The target is ClpS, the ATP-dependent Clp protease adapter protein, from Chloroflexota.

Target sequence: MSASDVWHETDTGRETGTDFDEAIEPRVKVFIHNDDVTPYDFVVIILQRFFGLNLLQAEHVTYIAHVSGRAYVTTLPKSEAEKRVGQAHFAAGLEGYPLTFTIEPE

Starting antibody Fv, numbered sequentially along each chain: VH: EVQLVESGGGLVQPGRSLRLSCTTSGFPFSNSFMSWFRQAPGKGLEWVGFIRNKANGGTAEYAAFVKGRFTISRDDSRSIAYLQMTSLKPEDTAVYYCSRMLRVLRLFAYWGQGTLVTVSS VL: DILMTQTPLSLSVTPGQPASISCKSSQSLLDDSGFTGLYWYLQKPGQSPQLLIYEVSFRYSGVPERFSGSGSGTDFTLKIRRVEAEDVGVYYCMQSLEDPITFGQGTKVEIK

Predicted complex (target, then binder):
Amino acid sequence: MSASDVWHETDTGRETGTDFDEAIEPRVKVFIHNDDVTPYDFVVIILQRFFGLNLLQAEHVTYIAHVSGRAYVTTLPKSEAEKRVGQAHFAAGLEGYPLTFTIEPE
Amino acid sequence: EVQLVESGGGLVQPGRSLRLSCTTSGFPFSNSFMSWFRQAPGKGLEWVGFIRNKANGGTAEYAAFVKGRFTISRDDSRSIAYLQMTSLKPEDTAVYYCSRMLRVLRLFAYWGQGTLVTVSS
Amino acid sequence: DILMTQTPLSLSVTPGQPASISCKSSQSLLDDSGFTGLYWYLQKPGQSPQLLIYEVSFRYSGVPERFSGSGSGTDFTLKIRRVEAEDVGVYYCMQSLEDPITFGQGTKVEIK
Repeated sequence: MSASDVWHETDTGRETGTDFDEAIEPRVKVFIHNDDVTPYDFVVIILQRFFGLNLLQAEHVTYIAHVSGRAYVTTLPKSEAEKRVGQAHFAAGLEGYPLTFTIEPE
Repeated sequence: EVQLVESGGGLVQPGRSLRLSCTTSGFPFSNSFMSWFRQAPGKGLEWVGFIRNKANGGTAEYAAFVKGRFTISRDDSRSIAYLQMTSLKPEDTAVYYCSRMLRVLRLFAYWGQGTLVTVSS
Repeated sequence: DILMTQTPLSLSVTPGQPASISCKSSQSLLDDSGFTGLYWYLQKPGQSPQLLIYEVSFRYSGVPERFSGSGSGTDFTLKIRRVEAEDVGVYYCMQSLEDPITFGQGTKVEIK
């Protein structure tokens, strides 16, 4: 029994007969969107803590969002992306920030 | 930009009272939890207490040494947090700092410059 | 209350040499959600505390990459790979897992 079995919506069976095939979860792109309220350092914290970016990556993404209106964050399995976006939106809501992330197909 | 400025410190005799103010700008103050810290001269940092936002009851938590002598309050219309200190003792001599709690991680990234309170005869 | 113990309390470091500061908590700082409430601050002479590292190992914005944090449970370490003159000051670990929020005693770092 491995942690990998927990990450899939369905498992691929390898036994004889009617075993279900394991579905590979689609990967999605996560984007961050600029706003005029959310402080730079908060965005960097969210990118590091919830999206796994290192400091230089997080600062770069934050800058691109500021100058371009949005920026690519990372690509993740769909369920993981939804979880982390939910965590980020909850964190922003606690502070009263309108910070927004979106998910797009790969 | 986030700004916090403490004020109201000064020299005060033991047993007296003093109110400190933390004037803020650059963030949604009414959503924020606000904390006070202090640092006696030549000593380490010490947490004094924090106050919740009004949506979470507007209640405060205090360190044990406060023993009912200090009260944290807030004025959301002016974006100011207060520390009312009463029955002051020489051991309350310190630089007092306010800081905003970033609630998701309970961290303090923004600190004012501090205001010195000296309690002495 | 969670007791935070720093060692050493003082360091004298030749510029360009590494520095390492230990922080131990009297109980685990990891909660059930995977949050670890351990932070590092630097207070430079005459200044307010500044955040360096949050949640054990994340560098705050603008913190040079020579600073790194590590550890888990009750044992944590701050490292400065190559100490520079601007790194002098007092370093504090802080726990913010539960109230009361508590700090280590501080580690004074000086250049020799």

All structures and binding effects here are inferred by computation, not observed.

The first variant combines heavy-chain R100Q with light-chain Y54M+F58I. On the target, R100 binds E95 and Y97, Y54 contacts I45 and Q48, and F58 rests against Q48 and R49. The edits are predicted to hurt binding. I58 keeps both neighbors, but Q100 has only a hydrogen bond to E95, and M54 loses the one to Q48. Weaker polar pairing is a plausible cause.

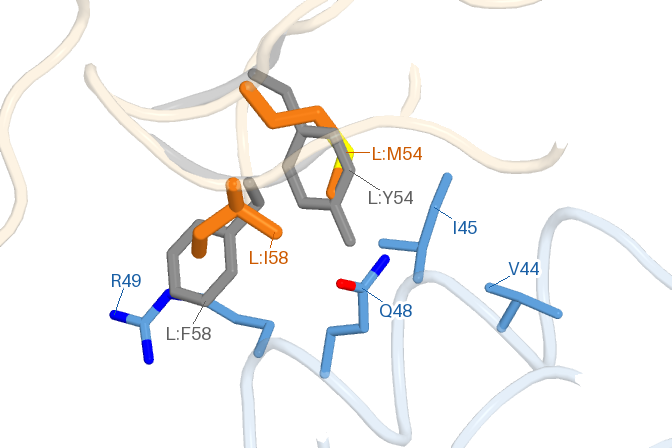
Light-chain Y54M+F58I near target I45, Q48 and R49, with old side chains gray, new ones orange and target residues blue. Throughout, dashed lines are the polar contacts of just the one model drawn; the description keeps to bonds found in a majority of the models.

Heavy-chain P28K+L102I comes with light-chain F58I. P28 lies against target G96 and Y97, and L102 against F42 and E95. Were the binder to take these edits, a large loss of binding would be expected. K28 only grazes E95, I102 keeps just F42, and light-chain R59 loses its backbone hydrogen bond to target Q48. Several small losses may add up.

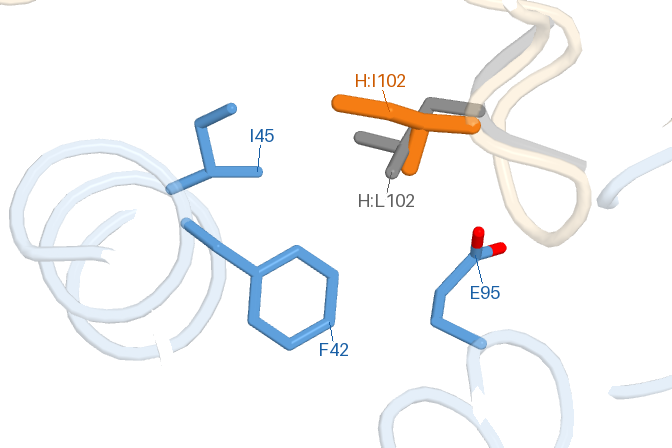
Heavy-chain L102I near target F42, I45 and E95.

Heavy-chain L102D and light-chain F35I+F58N replace residues touching target F42/E95, R49 (faintly) and Q48/R49, respectively. This binder is predicted to fall far below the best design so far. No reliable pose emerges, although aspartate would plausibly be unwelcome between hydrophobic F42 and acidic E95.

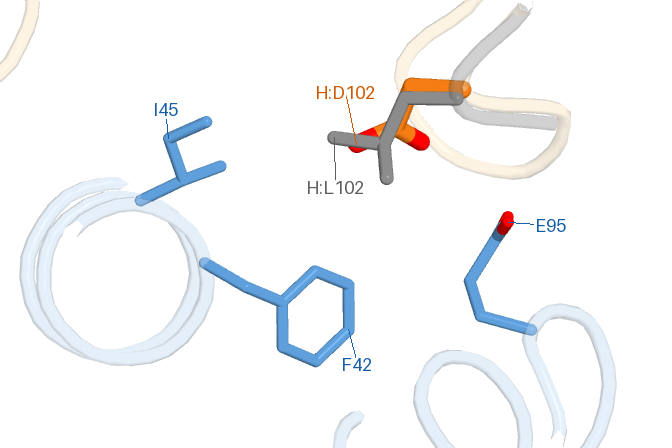
Heavy-chain L102D, overlaid on the earlier pose, near target F42, I45 and E95.

Heavy-chain P28I+R100K and light-chain F58E alter contacts with target G96/Y97, E95/Y97 and Q48/R49, respectively. Once they are made, the modelled interaction is undermined. K100 keeps a salt bridge to E95, but both contacts with Y97 disappear, and E58 only brushes Q48. Either loss could contribute.

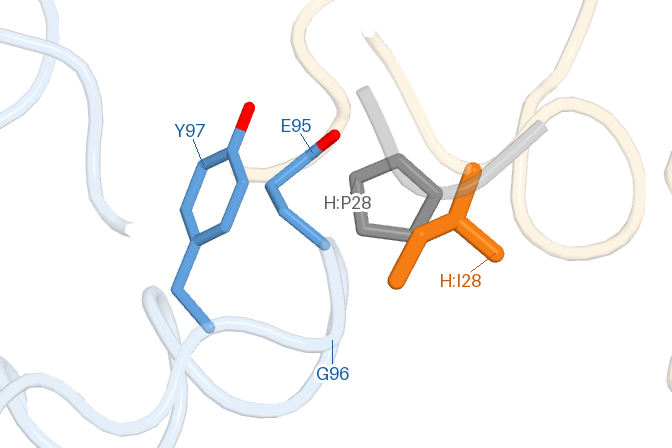
Heavy-chain P28I near target E95, G96 and Y97.

Next is heavy-chain R103L+Y110E with light-chain R59T. On the target, R103 hydrogen-bonds to the L94 backbone and to E95, Y110 bonds to D41, and R59 contacts Q48 and L55. This set underperforms in prediction. T59 preserves its contacts, but L103 loses the bond to L94, and E110 leaves D41, possibly through repulsion between the acids.

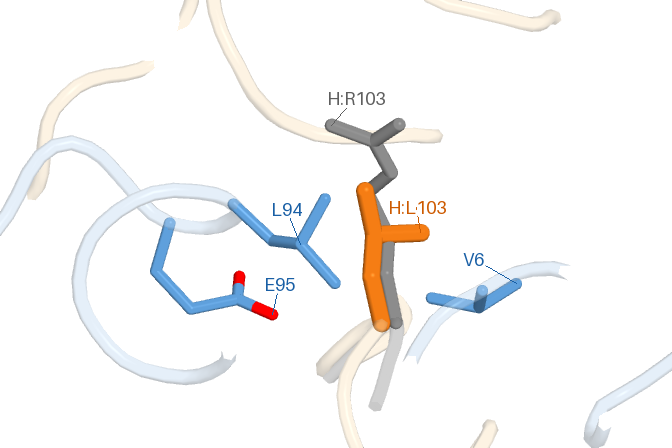
Heavy-chain R103L near target V6, L94 and E95.

Heavy-chain P28S+L102M+V104I changes residues lying against target G96/Y97, F42/E95 and A91, respectively. The variant is classed as neutral for predicted affinity. M102 contacts F42 and I45, and I104 adds F90 and L94, perhaps offsetting the near detachment of S28.

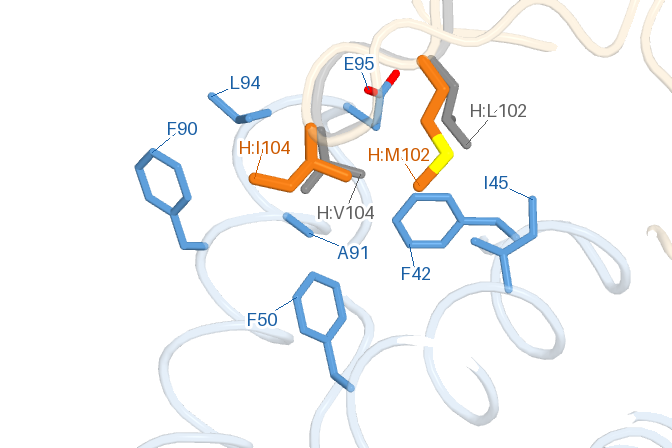
Heavy-chain L102M+V104I near target F42, I45, F90, A91 and L94.

Heavy-chain R103P and light-chain Y54G+R59K affect contacts with target L94/E95, I45/Q48 and Q48/L55, respectively. They appear to hurt modelled binding severely, leaving no dependable pose. Proline lacks a backbone hydrogen-bond donor and glycine removes the tyrosine ring, so either could be responsible.

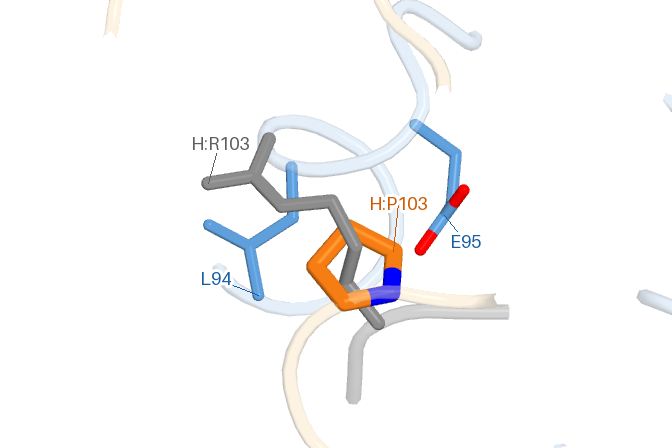
Heavy-chain R103P, overlaid on the earlier pose, near target L94 and E95.

Heavy-chain P28E+R103S and light-chain Y60P replace partners of target G96/Y97, L94/E95 and D41/I45, respectively. The expected result is a large loss of binding. The complex cannot be placed with confidence. Serine may be too short to reach L94, and proline cannot reproduce the tyrosine's hydrogen bond to D41.

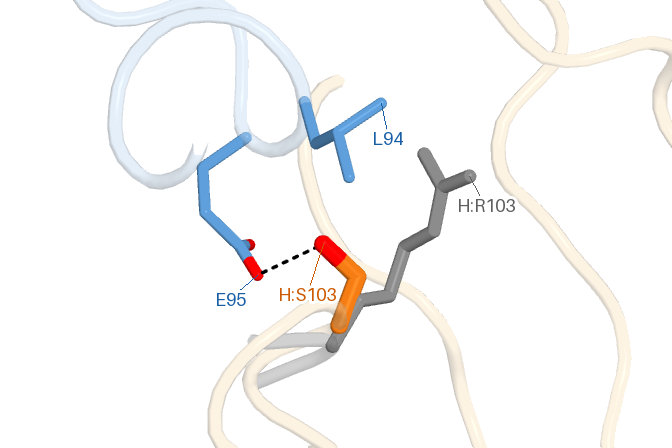
Heavy-chain R103S near target L94 and E95.

Heavy-chain R100Y+R103G+V104L edits the CDR-H3 residues meeting target E95/Y97, L94/E95 and A91. This binder is predicted to perform far worse than the best design so far. Its pose is also uncertain, but removing both arginines near acidic E95 is a plausible cause.

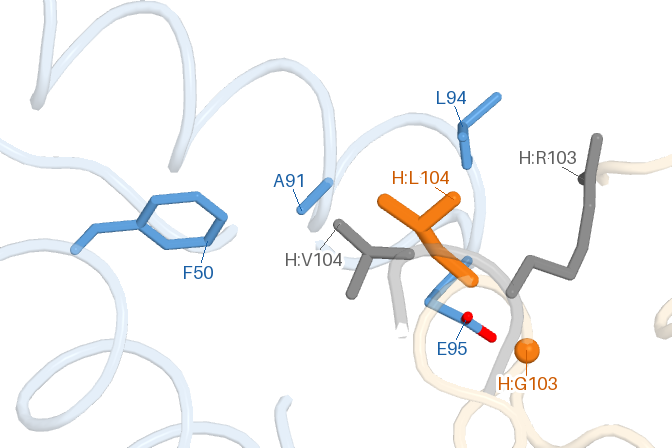
Heavy-chain R103G+V104L near target A91, L94 and E95.

Light-chain F35V alone shrinks a residue that grazes target R49. The modelled interaction is preserved at about the same strength. V35 is just as peripheral, suggesting that the ring contributes little.

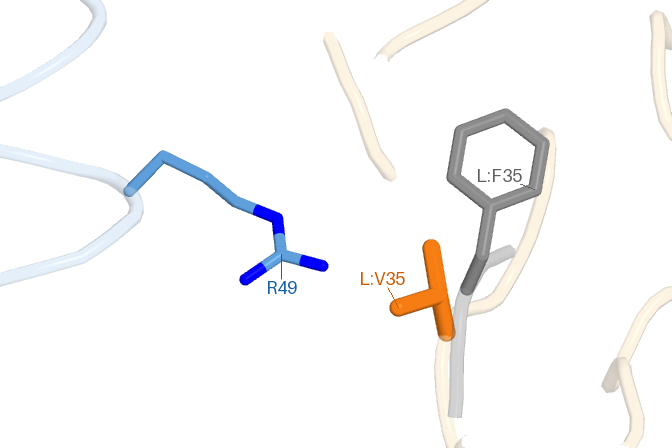
Light-chain F35V near target R49.

Heavy-chain L102I+R103Q and light-chain F35Y alter residues at target F42/E95, L94/E95 and the fringe of R49, respectively. The set roughly matches the best design so far in prediction. I102 retains F42, Y35 stays marginal, and Q103 reproduces the arginine's contacts. A long hydrogen-bond donor therefore seems sufficient at 103, even without charge.

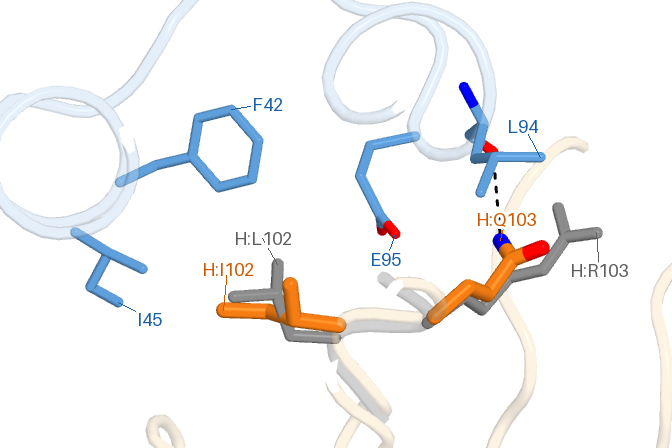
Heavy-chain L102I+R103Q near target F42, I45, L94 and E95.

Heavy-chain Y110K joins light-chain F35V+G37Y. Y110 hydrogen-bonds to target D41, F35 skims R49, and G37 has no stable contact. The variant is predicted to enhance affinity and becomes the best design so far. K110 forms a salt bridge with D41, while V35 and Y37 make little or no contact. Charge pairing is the likeliest explanation, though K110 is never tested alone.

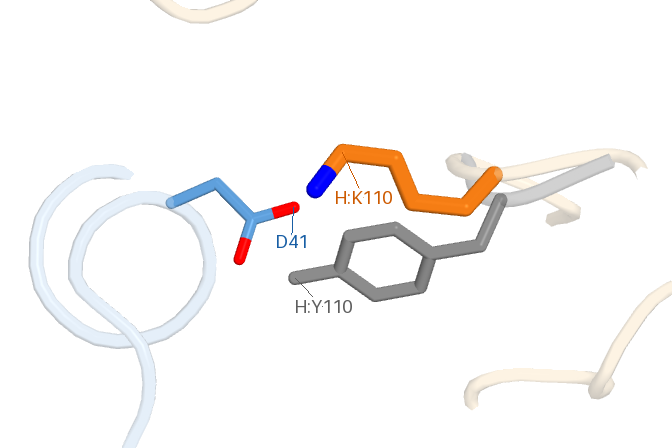
Heavy-chain Y110K near target D41.

On this new background, light-chain F58K replaces the ring against target Q48 and R49. It is predicted to help binding and is carried forward. K58 touches only Q48. Heavy-chain R103 gains a salt bridge to target E95, while light-chain E55 loses its own to target R49. The gain belongs to this edit, but the contacts do not clearly explain it.

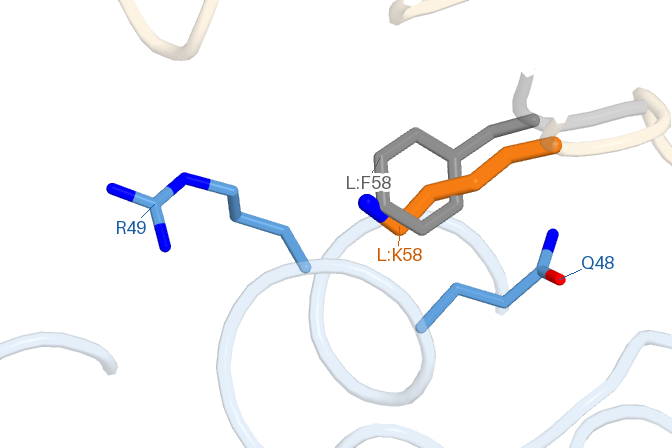
Light-chain F58K near target Q48 and R49.

Heavy-chain L102F+R103Q and light-chain K58N change partners of target F42/E95, L94/E95 and Q48, respectively. Little change in binding is expected. F102 and N58 keep the same neighbors. Q103 retains its hydrogen bonds but loses the salt bridge to E95, which heavy-chain R100 picks up, perhaps in compensation.

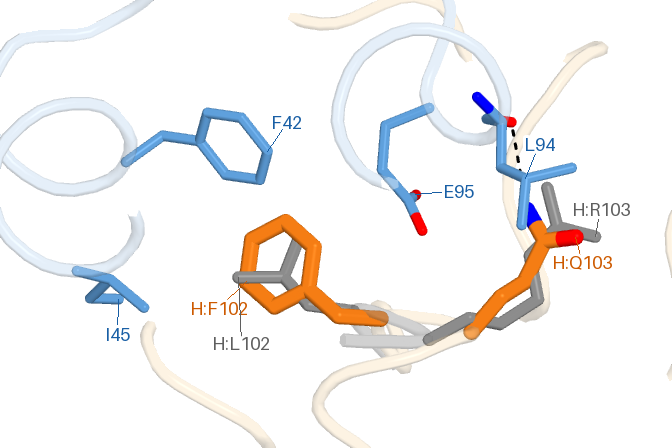
Heavy-chain L102F+R103Q near target F42, I45, L94 and E95.

Heavy-chain R103K+V104I and light-chain R59K involve residues now contacting target L94/E95, F50/A91 and Q48/L55, respectively. This binder is predicted to perform like the best design so far. K103 keeps the polar bonds, and I104 and K59 keep their partners, as might be expected of conservative edits.

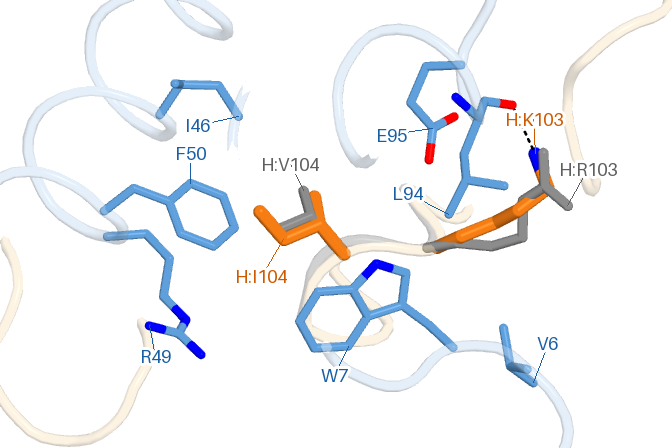
Heavy-chain R103K+V104I near target F50, L94 and E95.

Heavy-chain S32A+V104G comes with light-chain Y54H. On the target, S32 grazes E95, V104 sits against F50 and A91, and Y54 contacts I45 and Q48. The modelled interaction is strengthened, and all three edits are kept. A32 makes no stable contact, G104 forms a backbone hydrogen bond to target W7, and H54 keeps the tyrosine's interactions while fitting more closely against Q48. Light-chain E55 and heavy-chain R100 form salt bridges to target R49 and E95, while heavy-chain R103 loses its bridge. Glycine may make room for the target's N-terminal segment, but no edit is isolated.

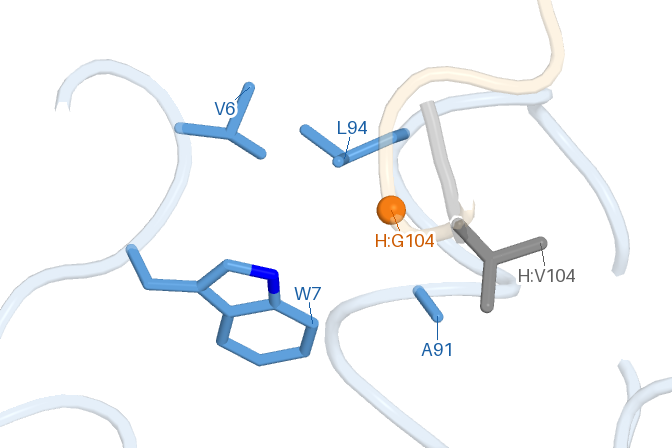
Heavy-chain V104G near target V6, W7, A91 and L94.

The best design overall carries heavy-chain S32A+V104G+Y110K and light-chain F35V+G37Y+Y54H+F58K. It is predicted to bind far better than the start, with a confidently modelled interface that extends to target M1, S2 and A3.

Final sequence: VH: EVQLVESGGGLVQPGRSLRLSCTTSGFPFSNAFMSWFRQAPGKGLEWVGFIRNKANGGTAEYAAFVKGRFTISRDDSRSIAYLQMTSLKPEDTAVYYCSRMLRGLRLFAKWGQGTLVTVSS VL: DILMTQTPLSLSVTPGQPASISCKSSQSLLDDSGVTYLYWYLQKPGQSPQLLIHEVSKRYSGVPERFSGSGSGTDFTLKIRRVEAEDVGVYYCMQSLEDPITFGQGTKVEIK

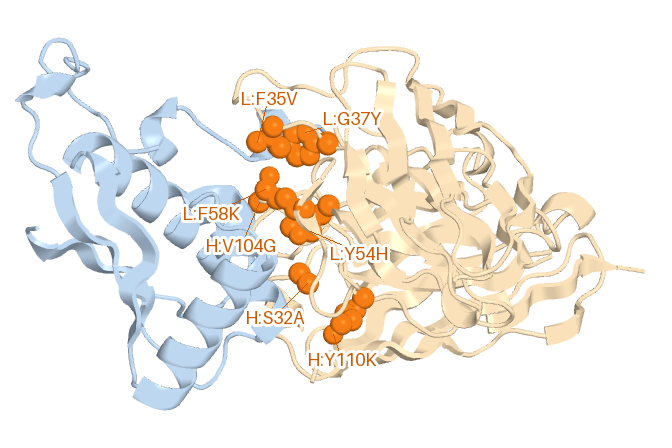
The final complex, with the target pale blue, the binder pale orange and changed side chains as orange spheres.

The predictions favor positive charges facing the target's acids: arginine at heavy-chain 100 for E95 and lysine at heavy-chain 110 for D41. Heavy-chain 102 suits a hydrophobic side chain against target F42, and 103 a long donor (arginine, lysine or glutamine) for the backbone of target L94. At heavy-chain 104, the best design uses glycine to meet target W7.

In the light chain, the predictions favor a hydrogen-bonding ring at 54 for target I45 and Q48, and lysine over phenylalanine at 58. Light-chain E55 and Y60 remain as partners for target R49 and D41, while position 35 is tolerant. Edits to avoid, though seen only in combinations, include acids at heavy-chain 102 or 110, short or nonpolar residues at heavy-chain 103, and loss of the ring at light-chain 54 or 60.